# Fitting a Nanobody to a Paramecium SCP2 Domain

The surface under our nanobody consists of a helix near the target's N-terminus, the neighbouring strands and the C-terminal tail. The target is an SCP2 domain-containing protein from Paramecium, possibly just one domain of it. All structures and binding effects here are model predictions, and experiments might show otherwise.

Target: MHSDPIFVFMASKGLSDKLRKKVKGKICFKVIRGSEHKLWLIDIDSKKVIPDTSKDADTIFNIQDDDMVCFSKGQTNLRTLFMRKKLVIEGDFANAIRFTSDLLPKMPLL

Starting nanobody: QVQLQESGGGLVQAGGSLRLSCAASGNIASMNVVGWYRQAPGKEREFVAAILKDGGLVYADSVKGRFTISRDNAKNTVYLQMNSLKPEDTAVYYCASNAIDYWGQGTQVTVSS

The predicted pose of the binder on its target:
Amino acid sequence: MHSDPIFVFMASKGLSDKLRKKVKGKICFKVIRGSEHKLWLIDIDSKKVIPDTSKDADTIFNIQDDDMVCFSKGQTNLRTLFMRKKLVIEGDFANAIRFTSDLLPKMPLL
Amino acid sequence: QVQLQESGGGLVQAGGSLRLSCAASGNIASMNVVGWYRQAPGKEREFVAAILKDGGLVYADSVKGRFTISRDNAKNTVYLQMNSLKPEDTAVYYCASNAIDYWGQGTQVTVSS
């Protein structure tokens, strides 16, 4: 997935205090590209980013890979994607409002 | 302070294989992520593969099914097994750790057609 480096960087950087203050529980991103998908679980309580699972997620964001990249760059937000029917949400909907793009780490130039 | 050193690059014919090594001076098992990146001439450095602390594996789409990343904690080393090499895999390969805080010097991989 073109979005995979975003999650790898988040895993390596650790969860910011800002993210942990604004978002609670377990958030799963199900990133979709054609017939393929990748699961990324952000466990706020354990401070972990875990690939390939949605175990005990309070919210699952079903998001296209290209939209995830745009979100990470601040070019869109999860609320806008949901209203345009480009994001499908399972579980606690309020997390789409809480999880703003500034809570993601900014990828450095490689 | 962690230092990383890549090795195992070289010249190989298309369809061939190479195994890159990333040896660390510190405890590699304590690193949240160890990853491989590559830079071809005139291009930006790009992500290749990563191994997470809990054992999670991530691959760029261009290398999935051909490359395998692994870690040997006893040898304090991360490996990149590269199979079915193509000329477009020609690049300098770098290993890096923990939010790209520590880079190796790089190892040249050249795939001839």

Numbering runs sequentially along each chain, without an antibody scheme. At the start, binder V33 and A99 rest on the target's helix around S12, and binder F47 covers target P5 and V8. Binder L52 meets target P51, while binder V58 lies against target D4, V8 and W40. In the binder's framework, Y37 and R45 touch target L110, and D61 forms a salt bridge with target R33.

Every swap is in the binder, and each variant is built from and compared with the current lead, initially this starting design.

## CDR2 and its neighbours against the helix

Problem: What do N32S, G56R and V58I do to binding?

Solution: They are predicted to impair it severely. Binder N32 and G56 only graze the target, whereas V58 sits against target D4, V8 and W40. Isoleucine may crowd that spot, and arginine removes glycine's flexibility. The model cannot place this variant reliably, so these explanations are inferences.

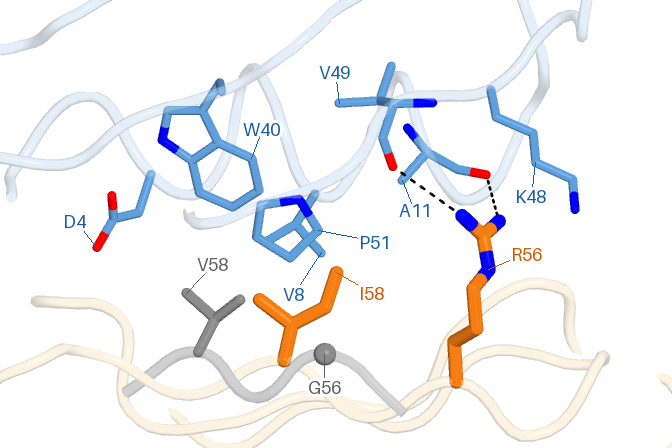
V58I and G56R near target D4, V8, W40 and P51, with old side chains gray, new ones orange and target residues blue. Dashes in these pictures mark polar contacts in a single prediction; the discussion ignores those that don't recur across predictions.

Problem: With D54Y, L57V and V58Y, does the binder hold more tightly or more loosely?

Solution: Far more loosely, by prediction, and without a dependable binding position. Binder D54 and L57 merely skim target I50 and K38. Suspicion falls on position 58, where a large ring replaces a compact valine already in contact.

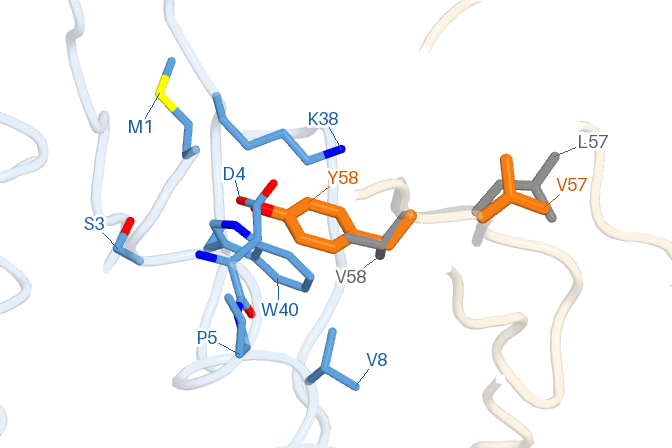
V58Y and L57V, laid onto the earlier pose, near target D4, V8, K38 and W40.

Problem: After A50T, G56N and A99Y, how well does it bind?

Solution: Probably much less well, with no trustworthy arrangement. Binder A99 lies against target S12 and K13, its backbone hydrogen-bonded to S12. So close an approach may leave no room for tyrosine, though the peripheral swaps could contribute.

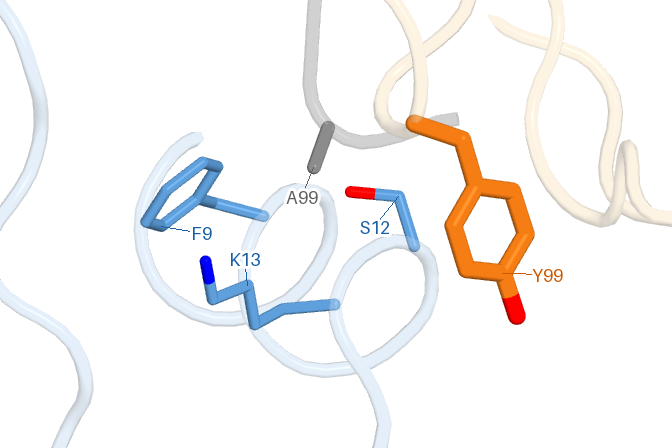
A99Y, laid onto the earlier pose, beside target F9, S12 and K13.

Problem: Do V33M, A50I and V58L reduce affinity?

Solution: Yes, predicted affinity drops sharply, and placement becomes uncertain. All three enlarge side chains facing the target's helix: V33 at A11 and S12, A50 and V58 at V8. Greasier residues help only where they fit, and these may push the helix away.

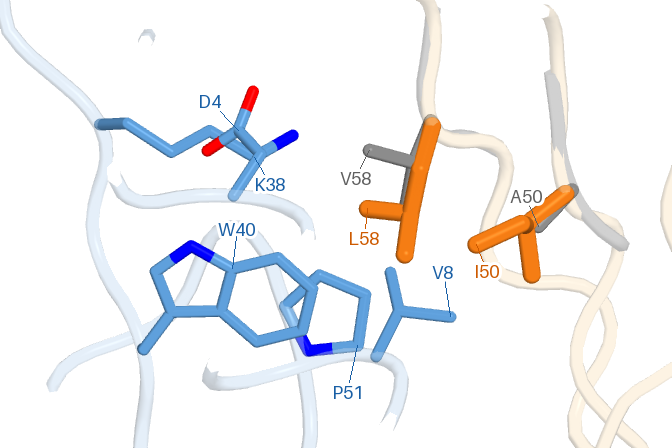
V58L and A50I, laid onto the earlier pose, near target D4, V8 and W40.

## CDR3 by the tail, CDR2 by the strands

Problem: Would L52I, A99G and I100F be a step backward?

Solution: No, the prediction is a step forward. Binder I100 hardly reached target P108 and L110, but F100 nestles against target F9, M107, P108 and L110, a nonpolar patch well suited to a ring. Position 52 trades target P51 for A11 and W40. G99 gives up alanine's packing but keeps the backbone hydrogen bond to target S12. No swap can claim sole credit, and all three pass into the current lead.

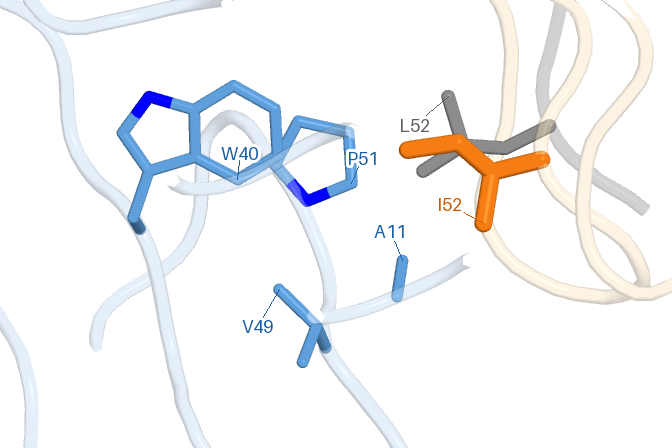
L52I among target A11, W40, V49 and P51.

Problem: Should we worry that I52T, G99P and F100Y might wreck binding?

Solution: Yes, binding is predicted to worsen greatly, leaving no credible pose. Threonine brings a hydroxyl to the spot where binder I52 meets target A11 and W40. Proline constrains the backbone and lacks an amide hydrogen, which could disturb the bond to target S12. Tyrosine keeps the ring at 100, and its effect cannot be separated here.

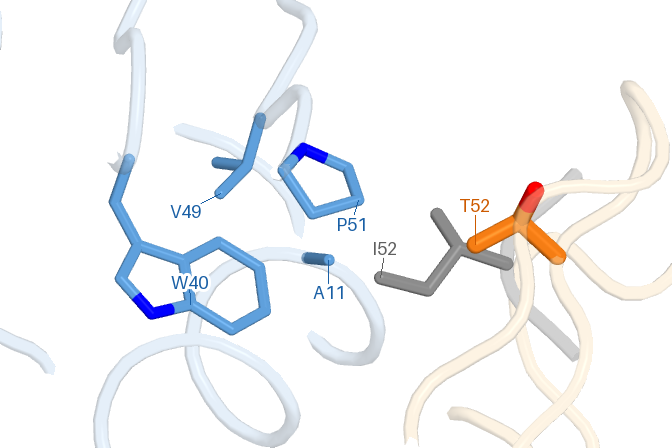
I52T, laid onto the earlier pose, near target A11, W40 and P51.

Problem: How do D54N, Y59D and F100H affect binding?

Solution: They impair it in the model. Binder positions 54 and 59 just brush target K48 and D4, before and after. H100 keeps target F9 but loses M107, P108 and L110. A smaller, more polar ring apparently cannot bridge helix and tail, the likeliest reason for the decline.

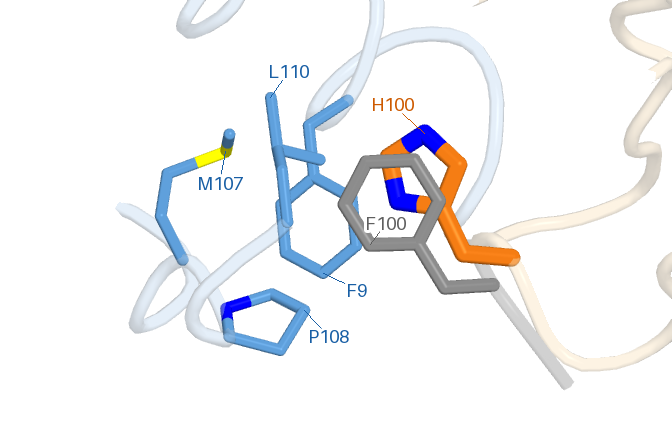
F100H with target F9, M107, P108 and L110.

Problem: Do G55P, V58Q and D101E make the grip tighter or looser?

Solution: Much looser, the model predicts. Binder Q58 retains target V8 and W40, adds P51 and hydrogen-bonds to K38, so extra contacts are no guarantee. Meanwhile, binder D101's salt bridge to target K13 disappears with the longer glutamate. Proline at 55 still only grazes the target but may strain CDR2. The contacts alone do not explain so large a loss.

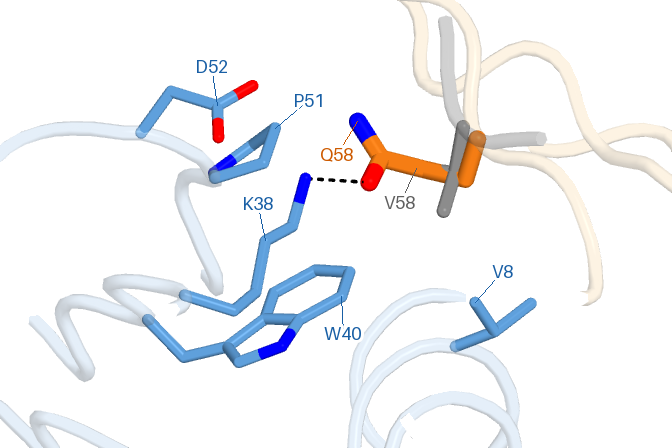
V58Q near target V8, K38, W40 and P51.

## The loops around target S12

Problem: Once V33Q, G55L and N98H are in, how well does it bind?

Solution: Probably far worse, and no convincing complex emerges. Glutamine puts a longer, polar group where binder V33 rests on target A11 and S12. The other swaps add bulk at lightly touching positions, and any of them could be responsible.

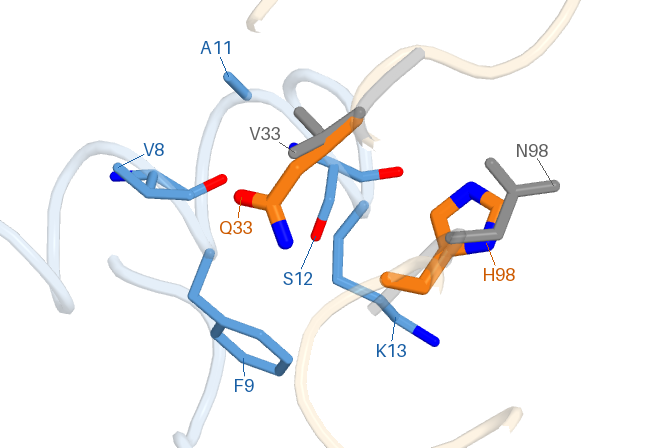
V33Q and N98H, laid onto the earlier pose, near target A11, S12 and K13.

Problem: Does affinity fall with N32S, G99Y and D101L?

Solution: Yes, computed affinity falls steeply, with no secure placement. In the current lead, binder N32 and G99 both meet target S12, and D101 pairs with target K13. Leucine cannot make that salt bridge, and tyrosine may again crowd the helix.

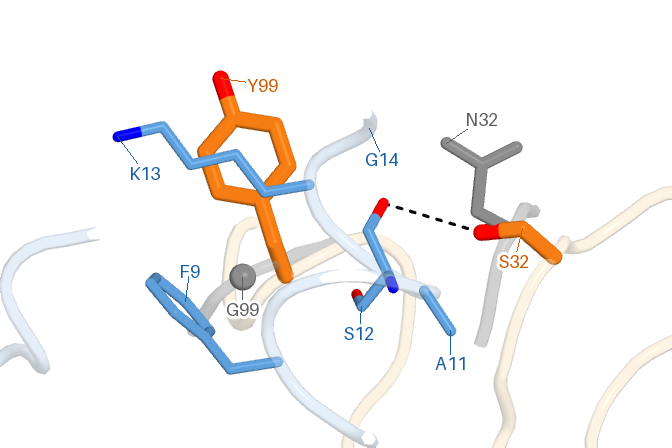
G99Y and N32S beside target A11, S12 and K13.

Problem: Are A50H, Y59R and N98L a step backward?

Solution: Yes, a large one by prediction, and the pose is unresolved. The original residues barely reach the target: A50 at V8, Y59 at D4, N98 at S12 and K13. Those contacts explain little, although a lightly touching alanine may still have no space to become histidine.

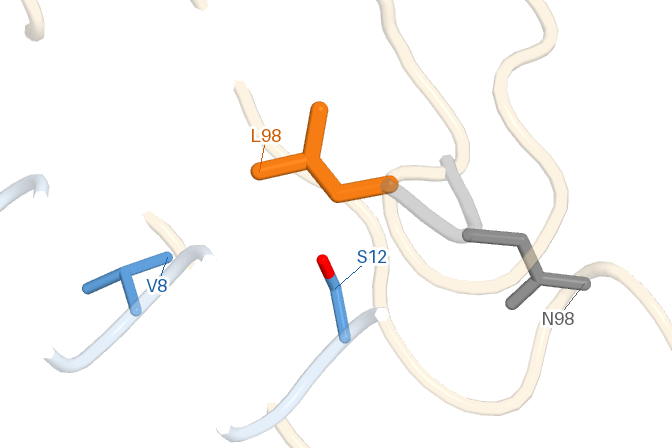
N98L, laid onto the earlier pose, near target V8 and S12.

Problem: Is there reason to fear V58A, N98W and G99V?

Solution: Yes, binding is expected to deteriorate badly, and the model finds no firm arrangement. Alanine trims the side chain covering target V8 and W40, while tryptophan and valine add bulk near target S12. A gap in one place and crowding in another could both hurt.

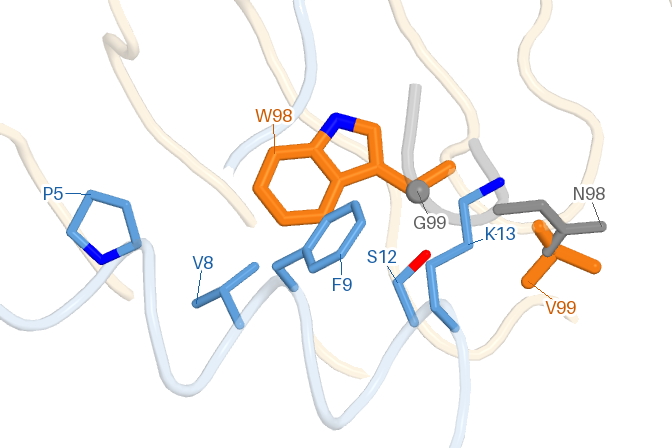
N98W and G99V near target V8, F9, S12 and K13.

Problem: What becomes of binding with D54E, N98L and G99Y?

Solution: It is predicted to weaken greatly, with no reliable pose. Glutamate lengthens an acid near target K48, which seems chemically reasonable. The likelier trouble is in CDR3, where leucine removes a polar group and tyrosine replaces the glycine bonded to target S12.

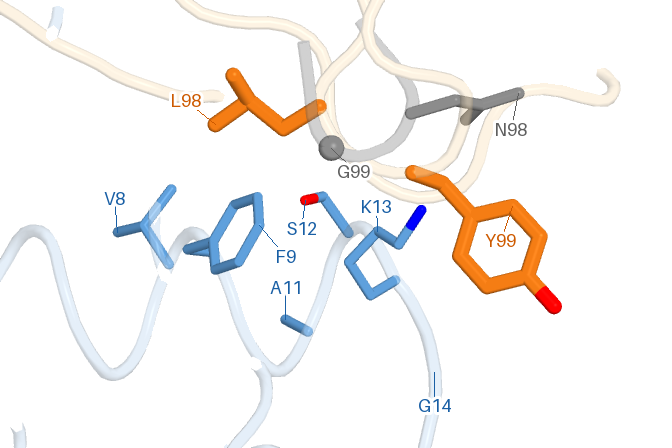
G99Y and N98L, laid onto the earlier pose, near target F9, S12 and K13.

Problem: Is the variant with A50W, N98L and G99W a tighter or a looser binder?

Solution: A far looser one in the model, which cannot settle on a position. Tryptophans replace tiny residues facing target V8 and S12. Both sites lie on the helix's exposed face, which probably offers no cavity for them.

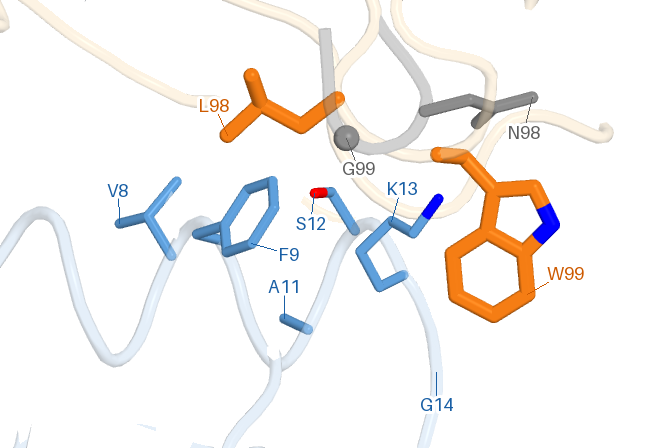
G99W and N98L, laid onto the earlier pose, near target V8, F9 and S12.

## The ends of the helix patch, from tail to strands

Problem: How well does it bind after N98R, G99N and F100W?

Solution: Probably much less well, again without a believable complex. Arginine brings positive charge near target K13, asparagine fills space beside target S12, and tryptophan may overfill the patch between target F9 and the tail.

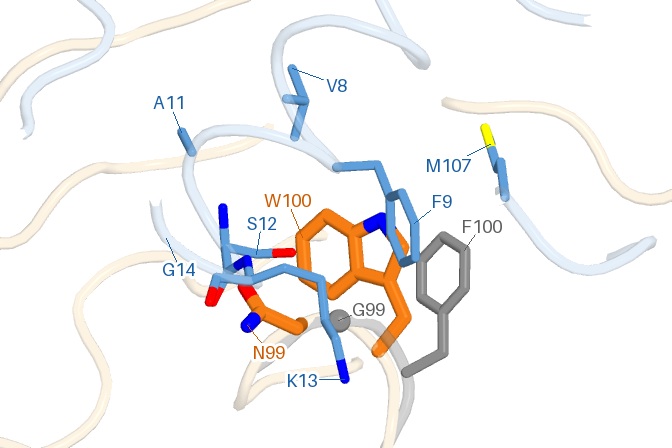
F100W and G99N, laid onto the earlier pose, near target F9, S12, K13 and M107.

Problem: Do I52V, Y59F and G99N lower affinity?

Solution: Yes, predicted affinity is far lower, and placement is doubtful. Valine shortens binder position 52's reach toward target A11 and W40, while Y59F only removes a peripheral hydroxyl. Losing glycine at 99 is again a suspect.

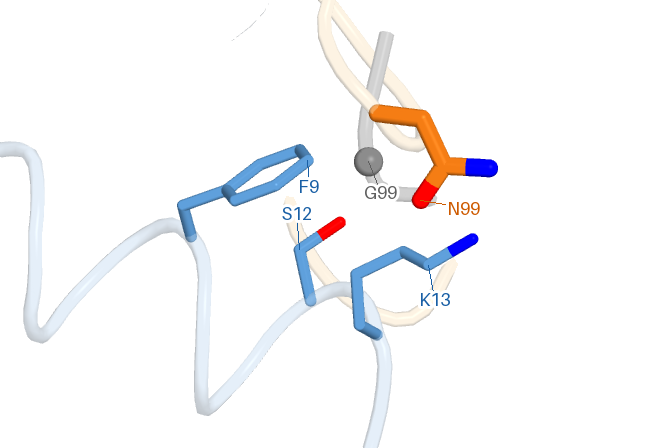
G99N beside target F9, S12 and K13.

Problem: Would I52F, D54E and F100Y set the binder back?

Solution: No, they are predicted to move it forward, and all three are kept. Binder F52 holds target A11 and W40 and adds V8 and P51, spanning helix and strands. E54 forms a salt bridge with target K48, which aspartate barely reached. Y100 preserves phenylalanine's contacts. Elsewhere, binder N32 gains a hydrogen bond to the backbone of target A11, and binder D61 no longer sits close to the like-charged target D4.

D54E and F100Y each appeared earlier in a much poorer variant, which suggests that their companions caused those losses.

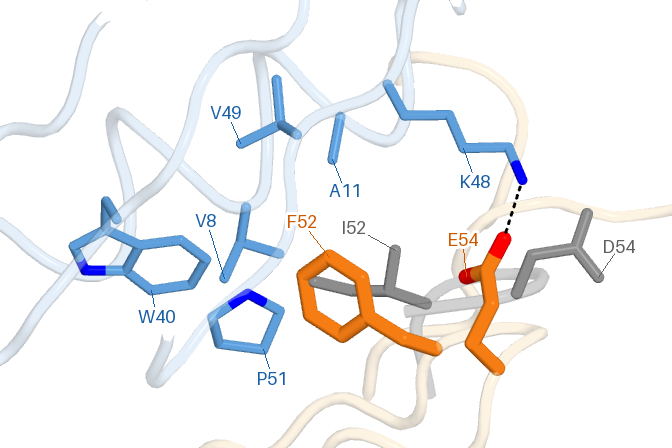
I52F and D54E with target V8, A11, W40, K48 and P51.

## The whole interface

This last variant is the best overall, with a confidently modelled interface and far better predicted binding than the start. It carries L52F, D54E, A99G and I100Y.

Final nanobody: QVQLQESGGGLVQAGGSLRLSCAASGNIASMNVVGWYRQAPGKEREFVAAIFKEGGLVYADSVKGRFTISRDNAKNTVYLQMNSLKPEDTAVYYCASNGYDYWGQGTQVTVSS

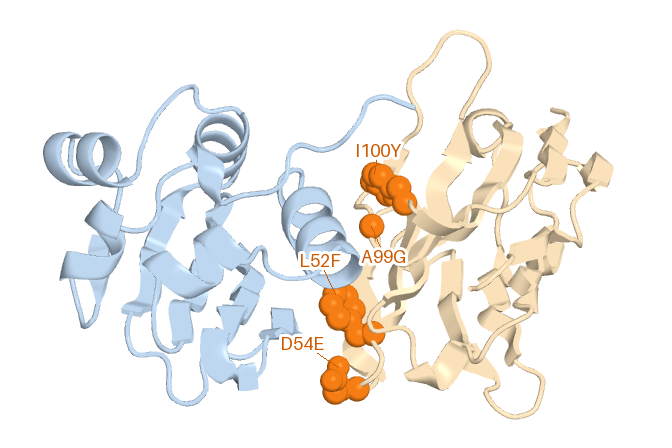
The final complex, target pale blue and binder pale orange, with side chains that differ from the start as orange spheres.

What does this target want? The predictions favor aromatic rings at two nonpolar patches: phenylalanine at binder 52, against target V8, A11, W40 and P51, and phenylalanine or tyrosine at binder 100, against target F9 and the tail. Between them, they favor compact residues along the helix, namely V33, A50, V58 and G99, with N32 and the backbone of 98 and 99 supplying hydrogen bonds to target A11 and S12.

At the edges, binder E54 and D61 pair with target K48 and R33. The framework contributes too, with F47 on target P5 and V8, and R45 and W103 on target L110.

The predictions discourage bulk at 33, 50, 98 and 99, proline at 99, replacing V58, shrinking 52, and histidine at 100. Because swaps always came in groups, these are patterns across variants, and no single swap's effect is established.